Designing an antibody Fv against a halobacterial DUF5615 protein

The target is a DUF5615 domain-containing protein from Halobacteria, and the sequence used here may be just one domain of it. The binding site is made mostly of loops and helices, with many charged side chains and a few small nonpolar ones.

Target sequence: MITFCTDEHVPSVFITTLRSNDYDVVRATDVFGEGTDDAQLLEYCGEHDRILLTHDKKDFSGTIGETVAHAGIVIYTDPVFLRRDPETAVRTLDRIFDHYPQKELANKRIWLDQWRT

Starting Fv: VH: EVQLQESGPSLVKPSQTLSLTCSVTGDSVTDDSWSWIRKFPGNKLEYMGYISNIGITDYHPSLKSRISITRDTSKNQYYLQLNSVTTEDTATYYCASTDLDVWGAGTTVTVSS VL: DIVLTQSPATLSVTPGDSVSLSCRASQSVDTDFHWYQQKSHESPRLLIKYAKKLESGIPSRFSGSGSGTDFTLSINSVETEDFGMYFCQQSFSWLLTFGGGTKLEIK

A model of the two together, with the target as the first chain:
């Protein structure tokens, strides 16, 4: 079972769809509330062997994602895709994990958009 | 820092096409997704549609037959076309980032004879 | 479409008062919910994202609460620069929708 952590940016309908498709998802707000900084979130994900799922914001796709050790980051640039076609977005994730076992994503960043068909 | 600026005509006649440009600075138009929103007299806001970083578009169902959002990556701009306008299309038009955290200044367009 | 209903339509207050603005969604939007301020002749300005998270650069006198269908924007000790329009917005659906606005005006 693939294990994710999501920040507040991830569309709620997509989290529901992930959970319905055998992904284990923990929301950052359920663990930390609203006050968690990005480095703390990424460290939490690493400590709990959870892949961070996040929108392509400069925080995680930039310096923090390059310098903080983590269990993997999956980045998307188009939240409308996740809201409108959440099942197709899950099938896109399935293709990533058919190619990479979860543990091979440590300290790697994968852009979901590059795996769309 | 990302900045957005709308440009285009302030007056358009009924049945003509409204064409607006959004100029993007501080980011590449291919590195994010971009939206158009309008505000009618009386303060009603309407999300019109967007264009993704890879050029995929989607539009408000009520506008789908007459709206087009396109981009020019060499100019770092994206565009709104709204065909067959009526006086009901009189509004202030905004460009914005997809999560609506960055907005242009807005441009007021009047549709009148 | 997800309809957002804001109340009150107008709120008249004196600087220093504390106020709450309400927004109700026609269906649950979870926490995919945001608040904007718009002053005369300006574009909308994001205040609160994801129901409760204060946007960078926004004064701490602003706060948001709620989830599901009922949301509140609170302003502790209104300042003169706070007068203007306030809009709620949902992003649960891909088709983003806005509330009709609350006008905050000086008494």
């Amino acid at each position: 079972m693939i294990t994710f952590c999501t920040d507040e940016h991830v569309p709620s309908v997509f989290i529901t769809t992930l959970r319905s498709n055998d992904y284990d998802v923990v929301r950052a707000t359920d663990v930390f509330g609203e006050g968690t900084d990005d480095a703390q979130l990424l460290e939490y994900c690493g400590e709990h062997d959870r892949i961070l799922l996040t929108h392509d914001k400069k925080d995680f796709s930039g310096t923090i994602g390059e310098t903080v050790a983590h269990a993997g980051i999956v980045i998307y640039t188009d939240p409308v895709f996740l809201r409108r076609d959440p099942e197709t977005a899950v099938r896109t994730l399935d293709r990533i994990f058919d190619h990479y076992p979860q543990k091979e994503l440590a300290n790697k960043r994968i852009w979901l958009d590059q795996w769309r068909t | 820092e990302v900045q957005l600026q709308e440009s285009g005509p302030s007056l358009v006649k009924p049945s003509q096409t409204l064409s607006l440009t959004c100029s993007v600075t501080g980011d590449s138009v291919t590195d994010d997704s971009w939206s158009w929103i309008r505000k009618f007299p009386g303060n009603k806001l309407e999300y019109m549609g967007y264009i993704s970083n890879i050029g995929i578009t989607d539009y408000h169902p009520s506008l789908k037959s007459r709206i087009s959002i396109t981009r020019d990556t060499s100019k770092n701009q994206y565009y709104l076309q709204l065909n067959s306008v009526t006086t009901e299309d009189t509004a202030t038009y905004y460009c914005a980032s997809t999560d609506l955290d960055v907005w242009g200044a807005g441009t007021t367009v009047t549709v009148s004879s | 479409d997800i309809v957002l209903t804001q109340s009150p339509a107008t709120l008249s207050v004196t600087p220093g008062d504390s106020v709450s603005l309400s927004c109700r969604a026609s269906q649950s939007v979870d926490t995919d919910f945001h608040w904007y301020q718009q002053k005369s002749h300006e574009s909308p300005r994001l205040l609160i994202k994801y129901a409760k998270k204060l946007e960078s650069g926004i004064p701490s006198r602003f706060s948001g609460s709620g989830s599901g269908t009922d949301f509140t924007l609170s302003i502790n000790s209104v300042e003169t620069e706070d007068f203007g329009m306030y809009f709620c917005q949902q992003s649960f659906s891909w088709l983003l929708t806005f509330g009709g606005g609350t006008k905050l005006e000086i008494k």

Every structure and outcome here is computed, and none has been confirmed by experiment. Numbering runs sequentially along each chain and follows no antibody scheme. Binder residues carry VH or VL, and all others belong to the target. Each trial applies one or more swaps to the incumbent, the best design so far.

At the start, VH meets Lys57, the stretch from Thr77 to Val80, and Asp113. VL covers Glu8, His9, Ser12 and Val13, and reaches Arg27, Glu34 and Arg83. Both chains touch Val80 and Arg84.

Trial 1 is VH Asp101Ser + VL Tyr50Phe + VL Leu96Phe. The aspartate forms a salt bridge with Lys57, the tyrosine lies against Glu8 and His9, and the leucine grazes Arg83. Basically, the trio pushes predicted binding sharply downward. The variant has no reliable modelled pose, so its contacts cannot be read. Losing a charge or a hydroxyl could matter on so polar a surface, but no one swap can be blamed.

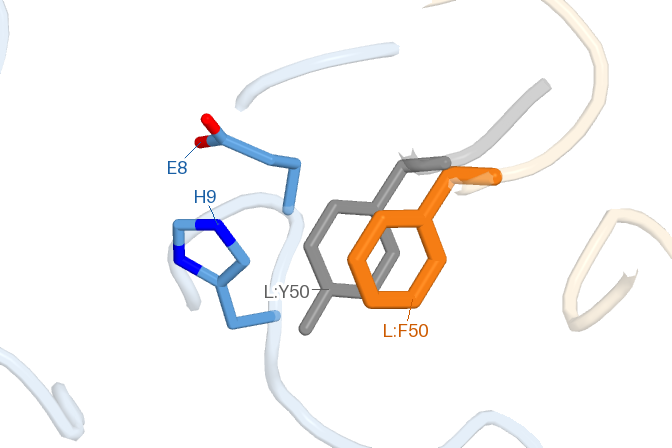
VL Tyr50Phe beside Glu8 and His9, with the old side chain gray, the new one orange and target residues blue. Throughout, dashed lines are the polar contacts of just the one model drawn; the text counts only contacts that most of the models share.

Trial 2 is VH Ser33Phe + VL Tyr50Val + VL Phe92Leu. The serine lightly touches Thr77 and Asp78, the tyrosine covers Glu8 and His9, and the phenylalanine rests on Ser12 and Val13. With these swaps, predicted binding weakens greatly. Again no dependable pose emerges. Adding a ring in one place and removing two elsewhere may spoil the fit, though there are no contacts to confirm this.

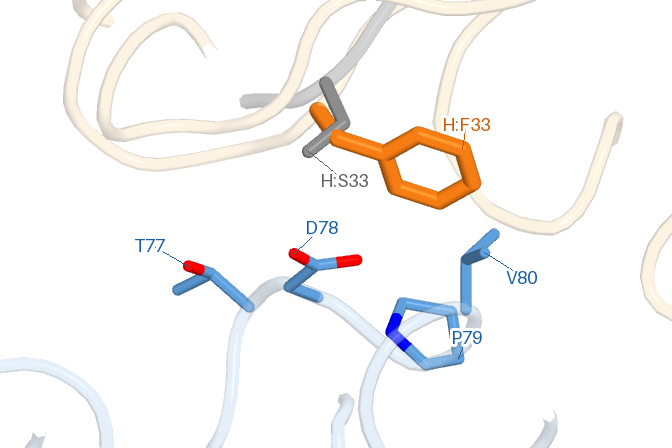
VH Ser33Phe with Thr77, Asp78, Pro79 and Val80.

Trial 3 is VL Ser93Asp, at a CDR-L3 position that only brushes Arg83. In this variant, predicted recognition of the target is about equal to the incumbent's, and the swap is not kept. The aspartate also just brushes Arg83, forming no salt bridge. An opposite charge probably offers little unless it is placed to pair.

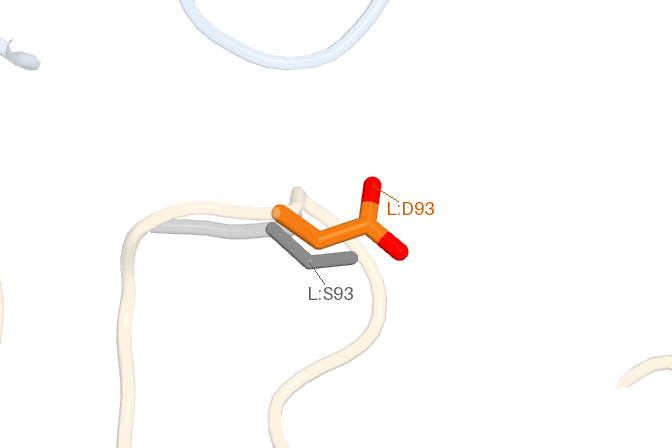
VL Ser93Asp, with no target residue near enough to draw.

Trial 4 is VL Asp30Asn in CDR-L1, where the aspartate sits against Ser12 and pairs with Arg27. Basically, the swap moves predicted binding almost nowhere, and the incumbent stays. The asparagine gives up the salt bridge but remains against Ser12 and hydrogen bonds to it. That bond may offset the lost charge, although contacts shift elsewhere too.

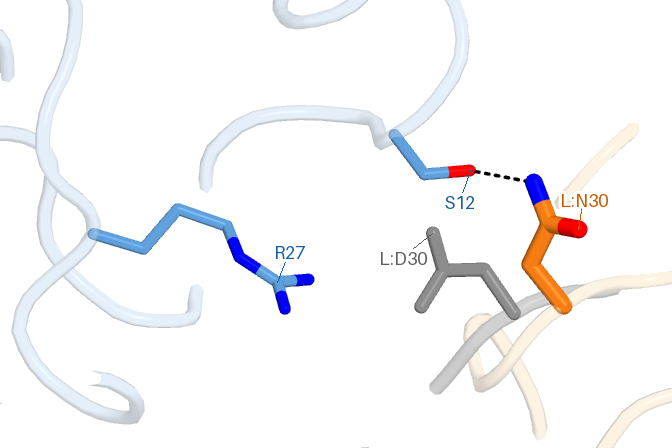
VL Asp30Asn with Ser12 and Arg27.

Trial 5 is VL Ser91Tyr in CDR-L3, where the serine's backbone hydrogen bonds to Arg83. With this swap, modelled binding weakens. The tyrosine both bonds to Arg83 and lies against it, and new contacts appear elsewhere, so the contacts do not explain the loss. Perhaps the large ring is awkward to accommodate.

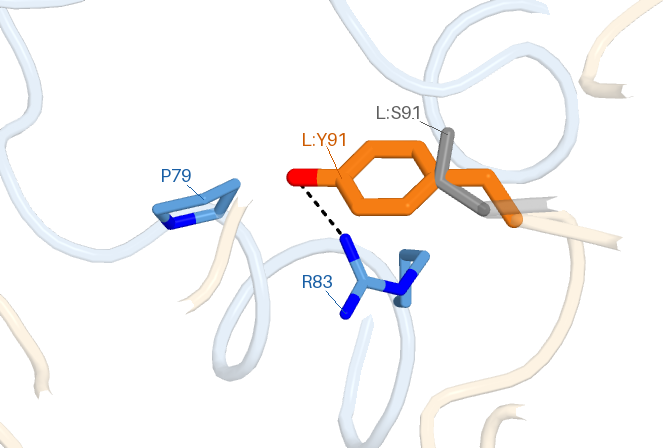
VL Ser91Tyr with Pro79 and Arg83.

Trial 6 is VL Asp30Leu, again replacing the aspartate that meets Ser12 and Arg27. In this variant, predicted recognition is poorer than in the incumbent. Leucine still touches Ser12 but makes neither a salt bridge nor a hydrogen bond. Since asparagine is tolerated, the position seems to need some polar interaction more than the charge itself.

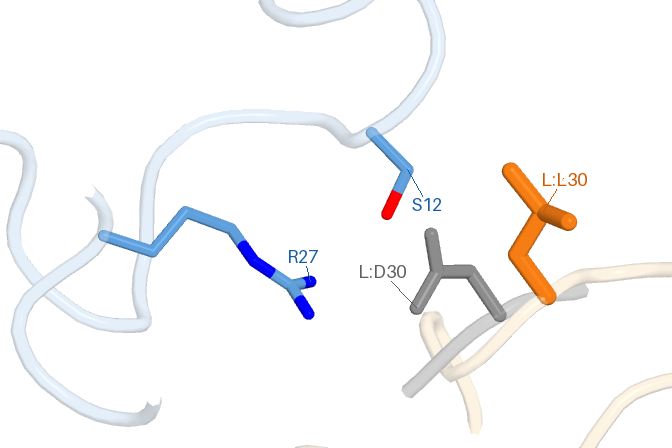
VL Asp30Leu with Ser12 and Arg27.

Trial 7 is VH Asn53Lys + VL Asp30Tyr + VL Phe92Asp. The asparagine hydrogen bonds to Thr77 and Asp113, the aspartate meets Ser12 and Arg27, and the phenylalanine covers Ser12 and Val13. Basically, the set drives expected binding far downward. The Fv cannot be placed with confidence. A charge beside nonpolar Val13 is one plausible cost, but three established contact points change at once.

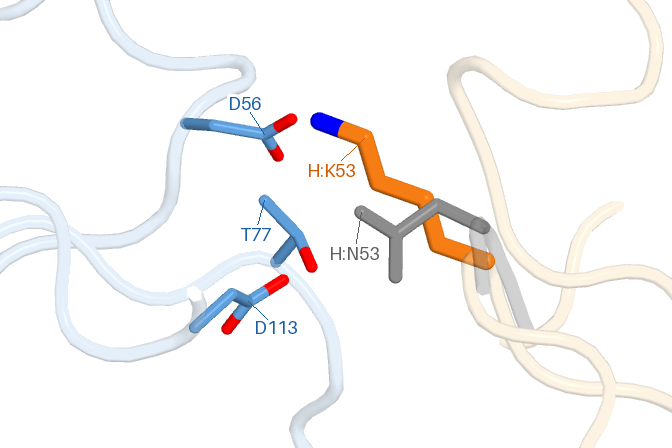
VH Asn53Lys with Asp56, Thr77 and Asp113.

Trial 8 is VH Tyr50Leu in CDR-H2. The tyrosine lies across Asp78 and Val80 and hydrogen bonds to Asp78. With this swap, predicted binding weakens. Leucine touches both residues but cannot make the bond, and Lys57 trades its salt bridges with VH Asp99 and VH Asp101 for one with VH Asp27. The missing bond or the wider rearrangement may account for the drop.

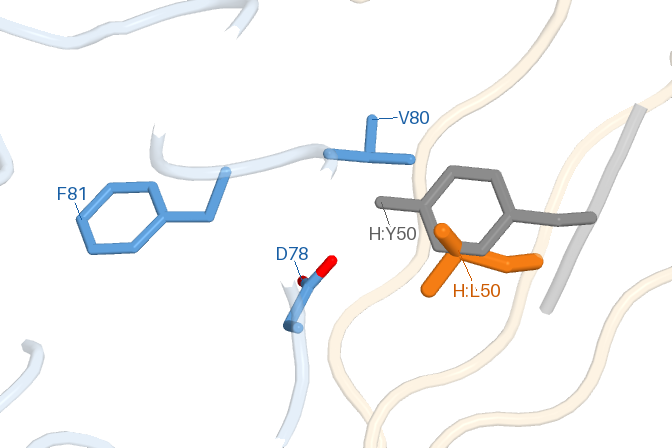
VH Tyr50Leu with Asp78, Val80 and Phe81.

Trial 9 is VH Thr98Ser in CDR-H3, where the threonine rests on Pro79. In this variant, computed recognition roughly matches that of the incumbent, which stays. Serine keeps the Pro79 contact, suggesting that threonine's extra methyl group contributes little.

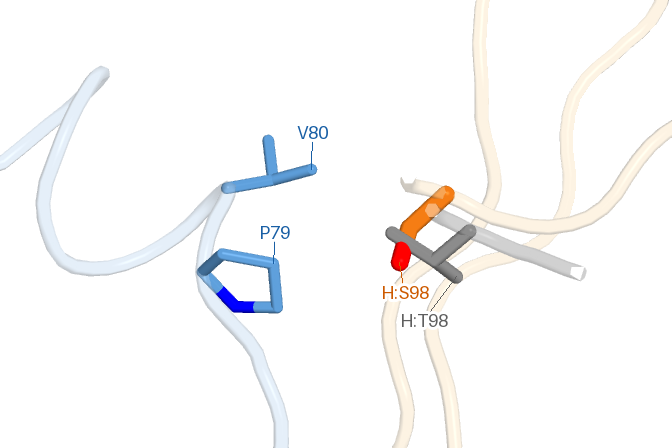
VH Thr98Ser with Pro79 and Val80.

Trial 10 is VL Ser91Thr, at the serine whose backbone bonds to Arg83. Basically, the swap leaves predicted binding about where it is, and it is not carried forward. Threonine keeps the bond and adds some packing against Arg83. A backbone bond needs no particular side chain, which may be why two small residues serve alike, while tyrosine may be too bulky.

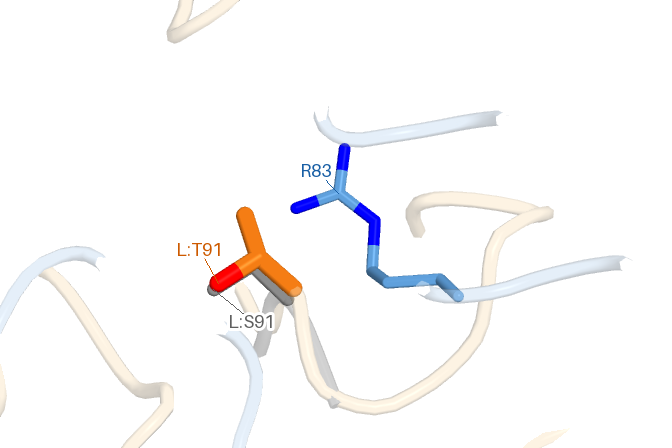
VL Ser91Thr with Arg83.

Trial 11 is VH Asp58Thr + VH Asp99Tyr + VL Lys49Asn. The aspartates form salt bridges with Arg84 and Lys57 respectively, and the framework lysine skims His9. With these swaps, modelled binding weakens severely. The threonine touches and hydrogen bonds to Arg84, and the asparagine still skims His9. The tyrosine lies among His9, His55 and Pro79 and bonds to Tyr76. These neutral contacts may be poor substitutes for two salt bridges, though the swaps cannot be judged separately.

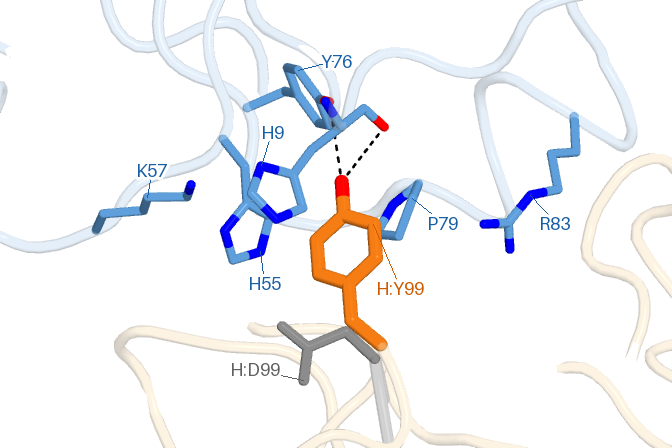
VH Asp99Tyr with His9, His55, Lys57, Tyr76, Pro79 and Arg83.

Trial 12 is VH Asp32Met + VH Asn53Arg + VL Phe92Tyr. The aspartate grazes Thr77, the asparagine bonds to Thr77 and Asp113, and the phenylalanine covers Ser12 and Val13. In this variant, predicted recognition falls below the incumbent's. The methionine finds no stable contact, and the tyrosine keeps the old ring's partners. The arginine lies against Thr77 and Asp113, with a hydrogen bond to the first and a salt bridge to the second. These contacts look favorable and leave the decline unexplained.

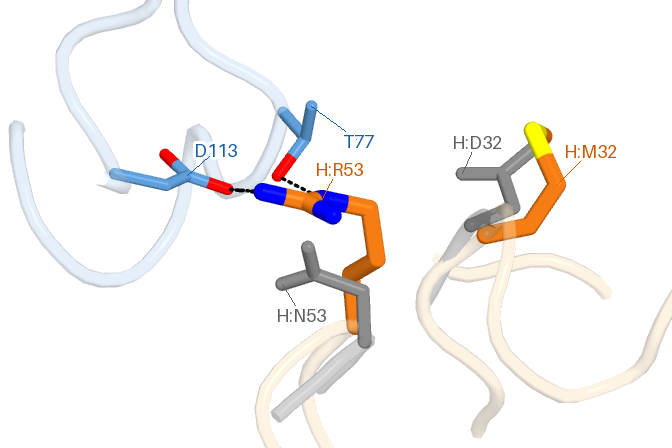
VH Asn53Arg + VH Asp32Met with Thr77 and Asp113.

Trial 13 is VH Ile54Leu + VL Phe92Tyr + VL Ser93Asp. The isoleucine, in CDR-H2, hardly reaches Arg116, the phenylalanine rests on Ser12 and Val13, and the serine brushes Arg83. Basically, the combination pushes predicted binding upward, and all three swaps enter the new incumbent. The leucine now lies against Arg116, while both VL positions keep their partners. Elsewhere, VH Ser33 gains a hydrogen bond to Asp78 and VH Asp99 loses its bridge to Lys57. Leucine branches farther from the backbone than isoleucine and may fit the arginine's long side chain better, but its share of the gain is not isolated.

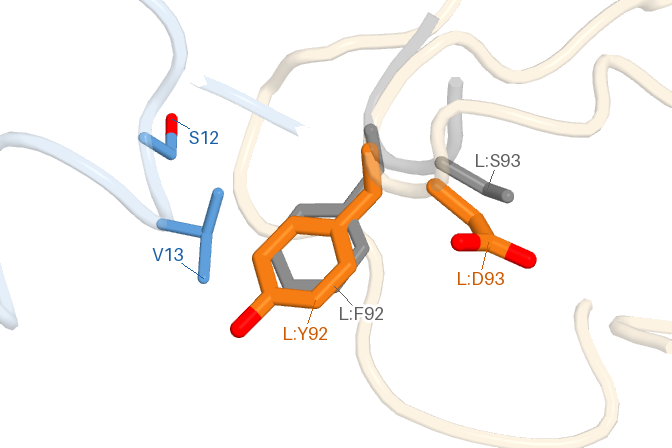
VL Phe92Tyr + VL Ser93Asp with Ser12 and Val13.

Trial 14 is VH Ser33Val in CDR-H1, replacing the serine that now bonds to Asp78. With this swap, predicted binding improves, and the variant becomes the incumbent. Valine packs against Asp78 without a hydrogen bond. VH Asn53 likewise trades its bond to Thr77 for packing, and VL Lys53 settles against Glu8. A compact, branched side chain probably fills this space better than serine, enough to outweigh the lost bonds.

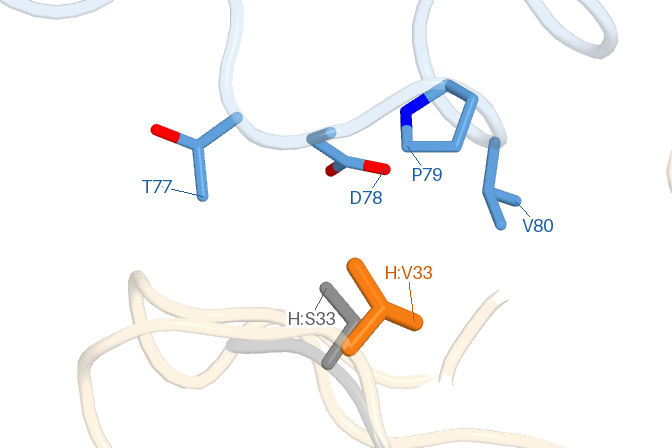
VH Ser33Val with Thr77, Asp78, Pro79 and Val80.

Trial 15 is VH Asp99Gly in CDR-H3. In the current incumbent, this aspartate forms a salt bridge with Arg83. In the glycine variant, predicted recognition is far poorer. Glycine holds no lasting contact with the target. The lost charge pair is the likely cause, and added flexibility in this short loop may contribute.

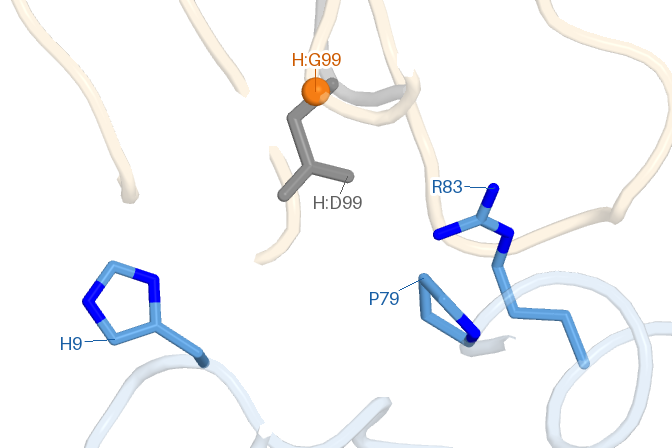
VH Asp99Gly with His9, Pro79 and Arg83.

Trial 16 is VH Ile56Ser + VH Asp58Ile + VL Asp30Glu. The isoleucine grazes Arg116, VH Asp58 pairs with Arg84, and VL Asp30 meets Ser12 and Arg27. Basically, these swaps send computed binding steeply downward. The serine has no stable contact, the new isoleucine touches Arg84 without a salt bridge, and the glutamate preserves both old contacts. Losing the Arg84 pairing, as in trial 11, is a reasonable suspect, but neither trial tests it alone.

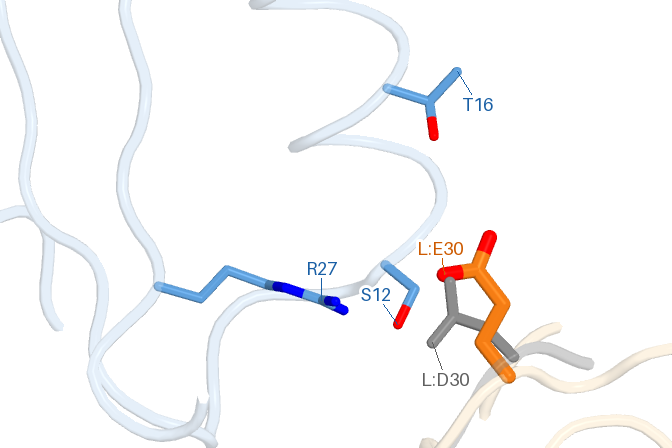
VL Asp30Glu with Ser12, Thr16 and Arg27.

The best design overall comes from trial 14 and carries VH Ser33Val + VH Ile54Leu + VL Phe92Tyr + VL Ser93Asp. It is predicted to bind far better than the starting Fv, and its interface is modelled with confidence.

Final Fv: VH: EVQLQESGPSLVKPSQTLSLTCSVTGDSVTDDVWSWIRKFPGNKLEYMGYISNLGITDYHPSLKSRISITRDTSKNQYYLQLNSVTTEDTATYYCASTDLDVWGAGTTVTVSS VL: DIVLTQSPATLSVTPGDSVSLSCRASQSVDTDFHWYQQKSHESPRLLIKYAKKLESGIPSRFSGSGSGTDFTLSINSVETEDFGMYFCQQSYDWLLTFGGGTKLEIK

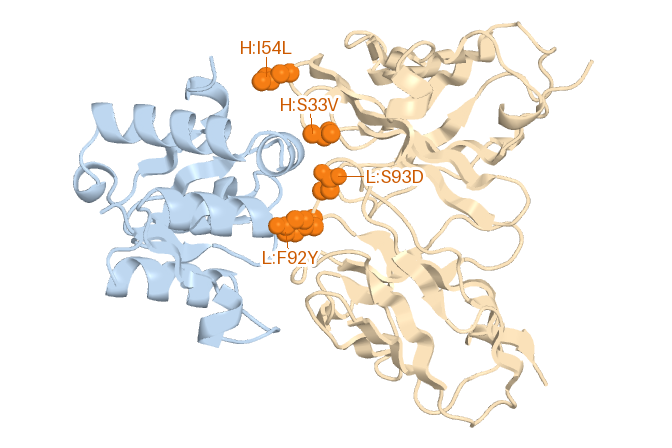
The whole final complex, with the target pale blue, the binder pale orange and side chains that differ from the start as orange spheres.

The predictions favor a binder that answers the target's charges. The clearest case is an acidic residue at VH 99, facing Arg83, with less direct support for one at VH 58, facing Arg84. The final model also pairs VH Asp32 with Lys57 and VL Lys53 with Glu8. Beside Ser12, VL 30 does best with a polar side chain, either aspartate or asparagine, and VL Asp32 supplies hydrogen bonds.

Around these polar contacts, the predictions favor close packing: valine at VH 33 against Asp78, tyrosine over leucine at VH 50 by Val80, and serine or threonine at VH 98 and VL 91. The best design also has asparagine at VH 53 bonded to Asp113, leucine at VH 54 against Arg116, and aromatic rings at VL 50, VL 92 and VL 94, though none of these is tested alone. The predictions argue against removing the acids that face Arg83 and Arg84, putting a nonpolar residue at VL 30, or placing a large ring at VL 91.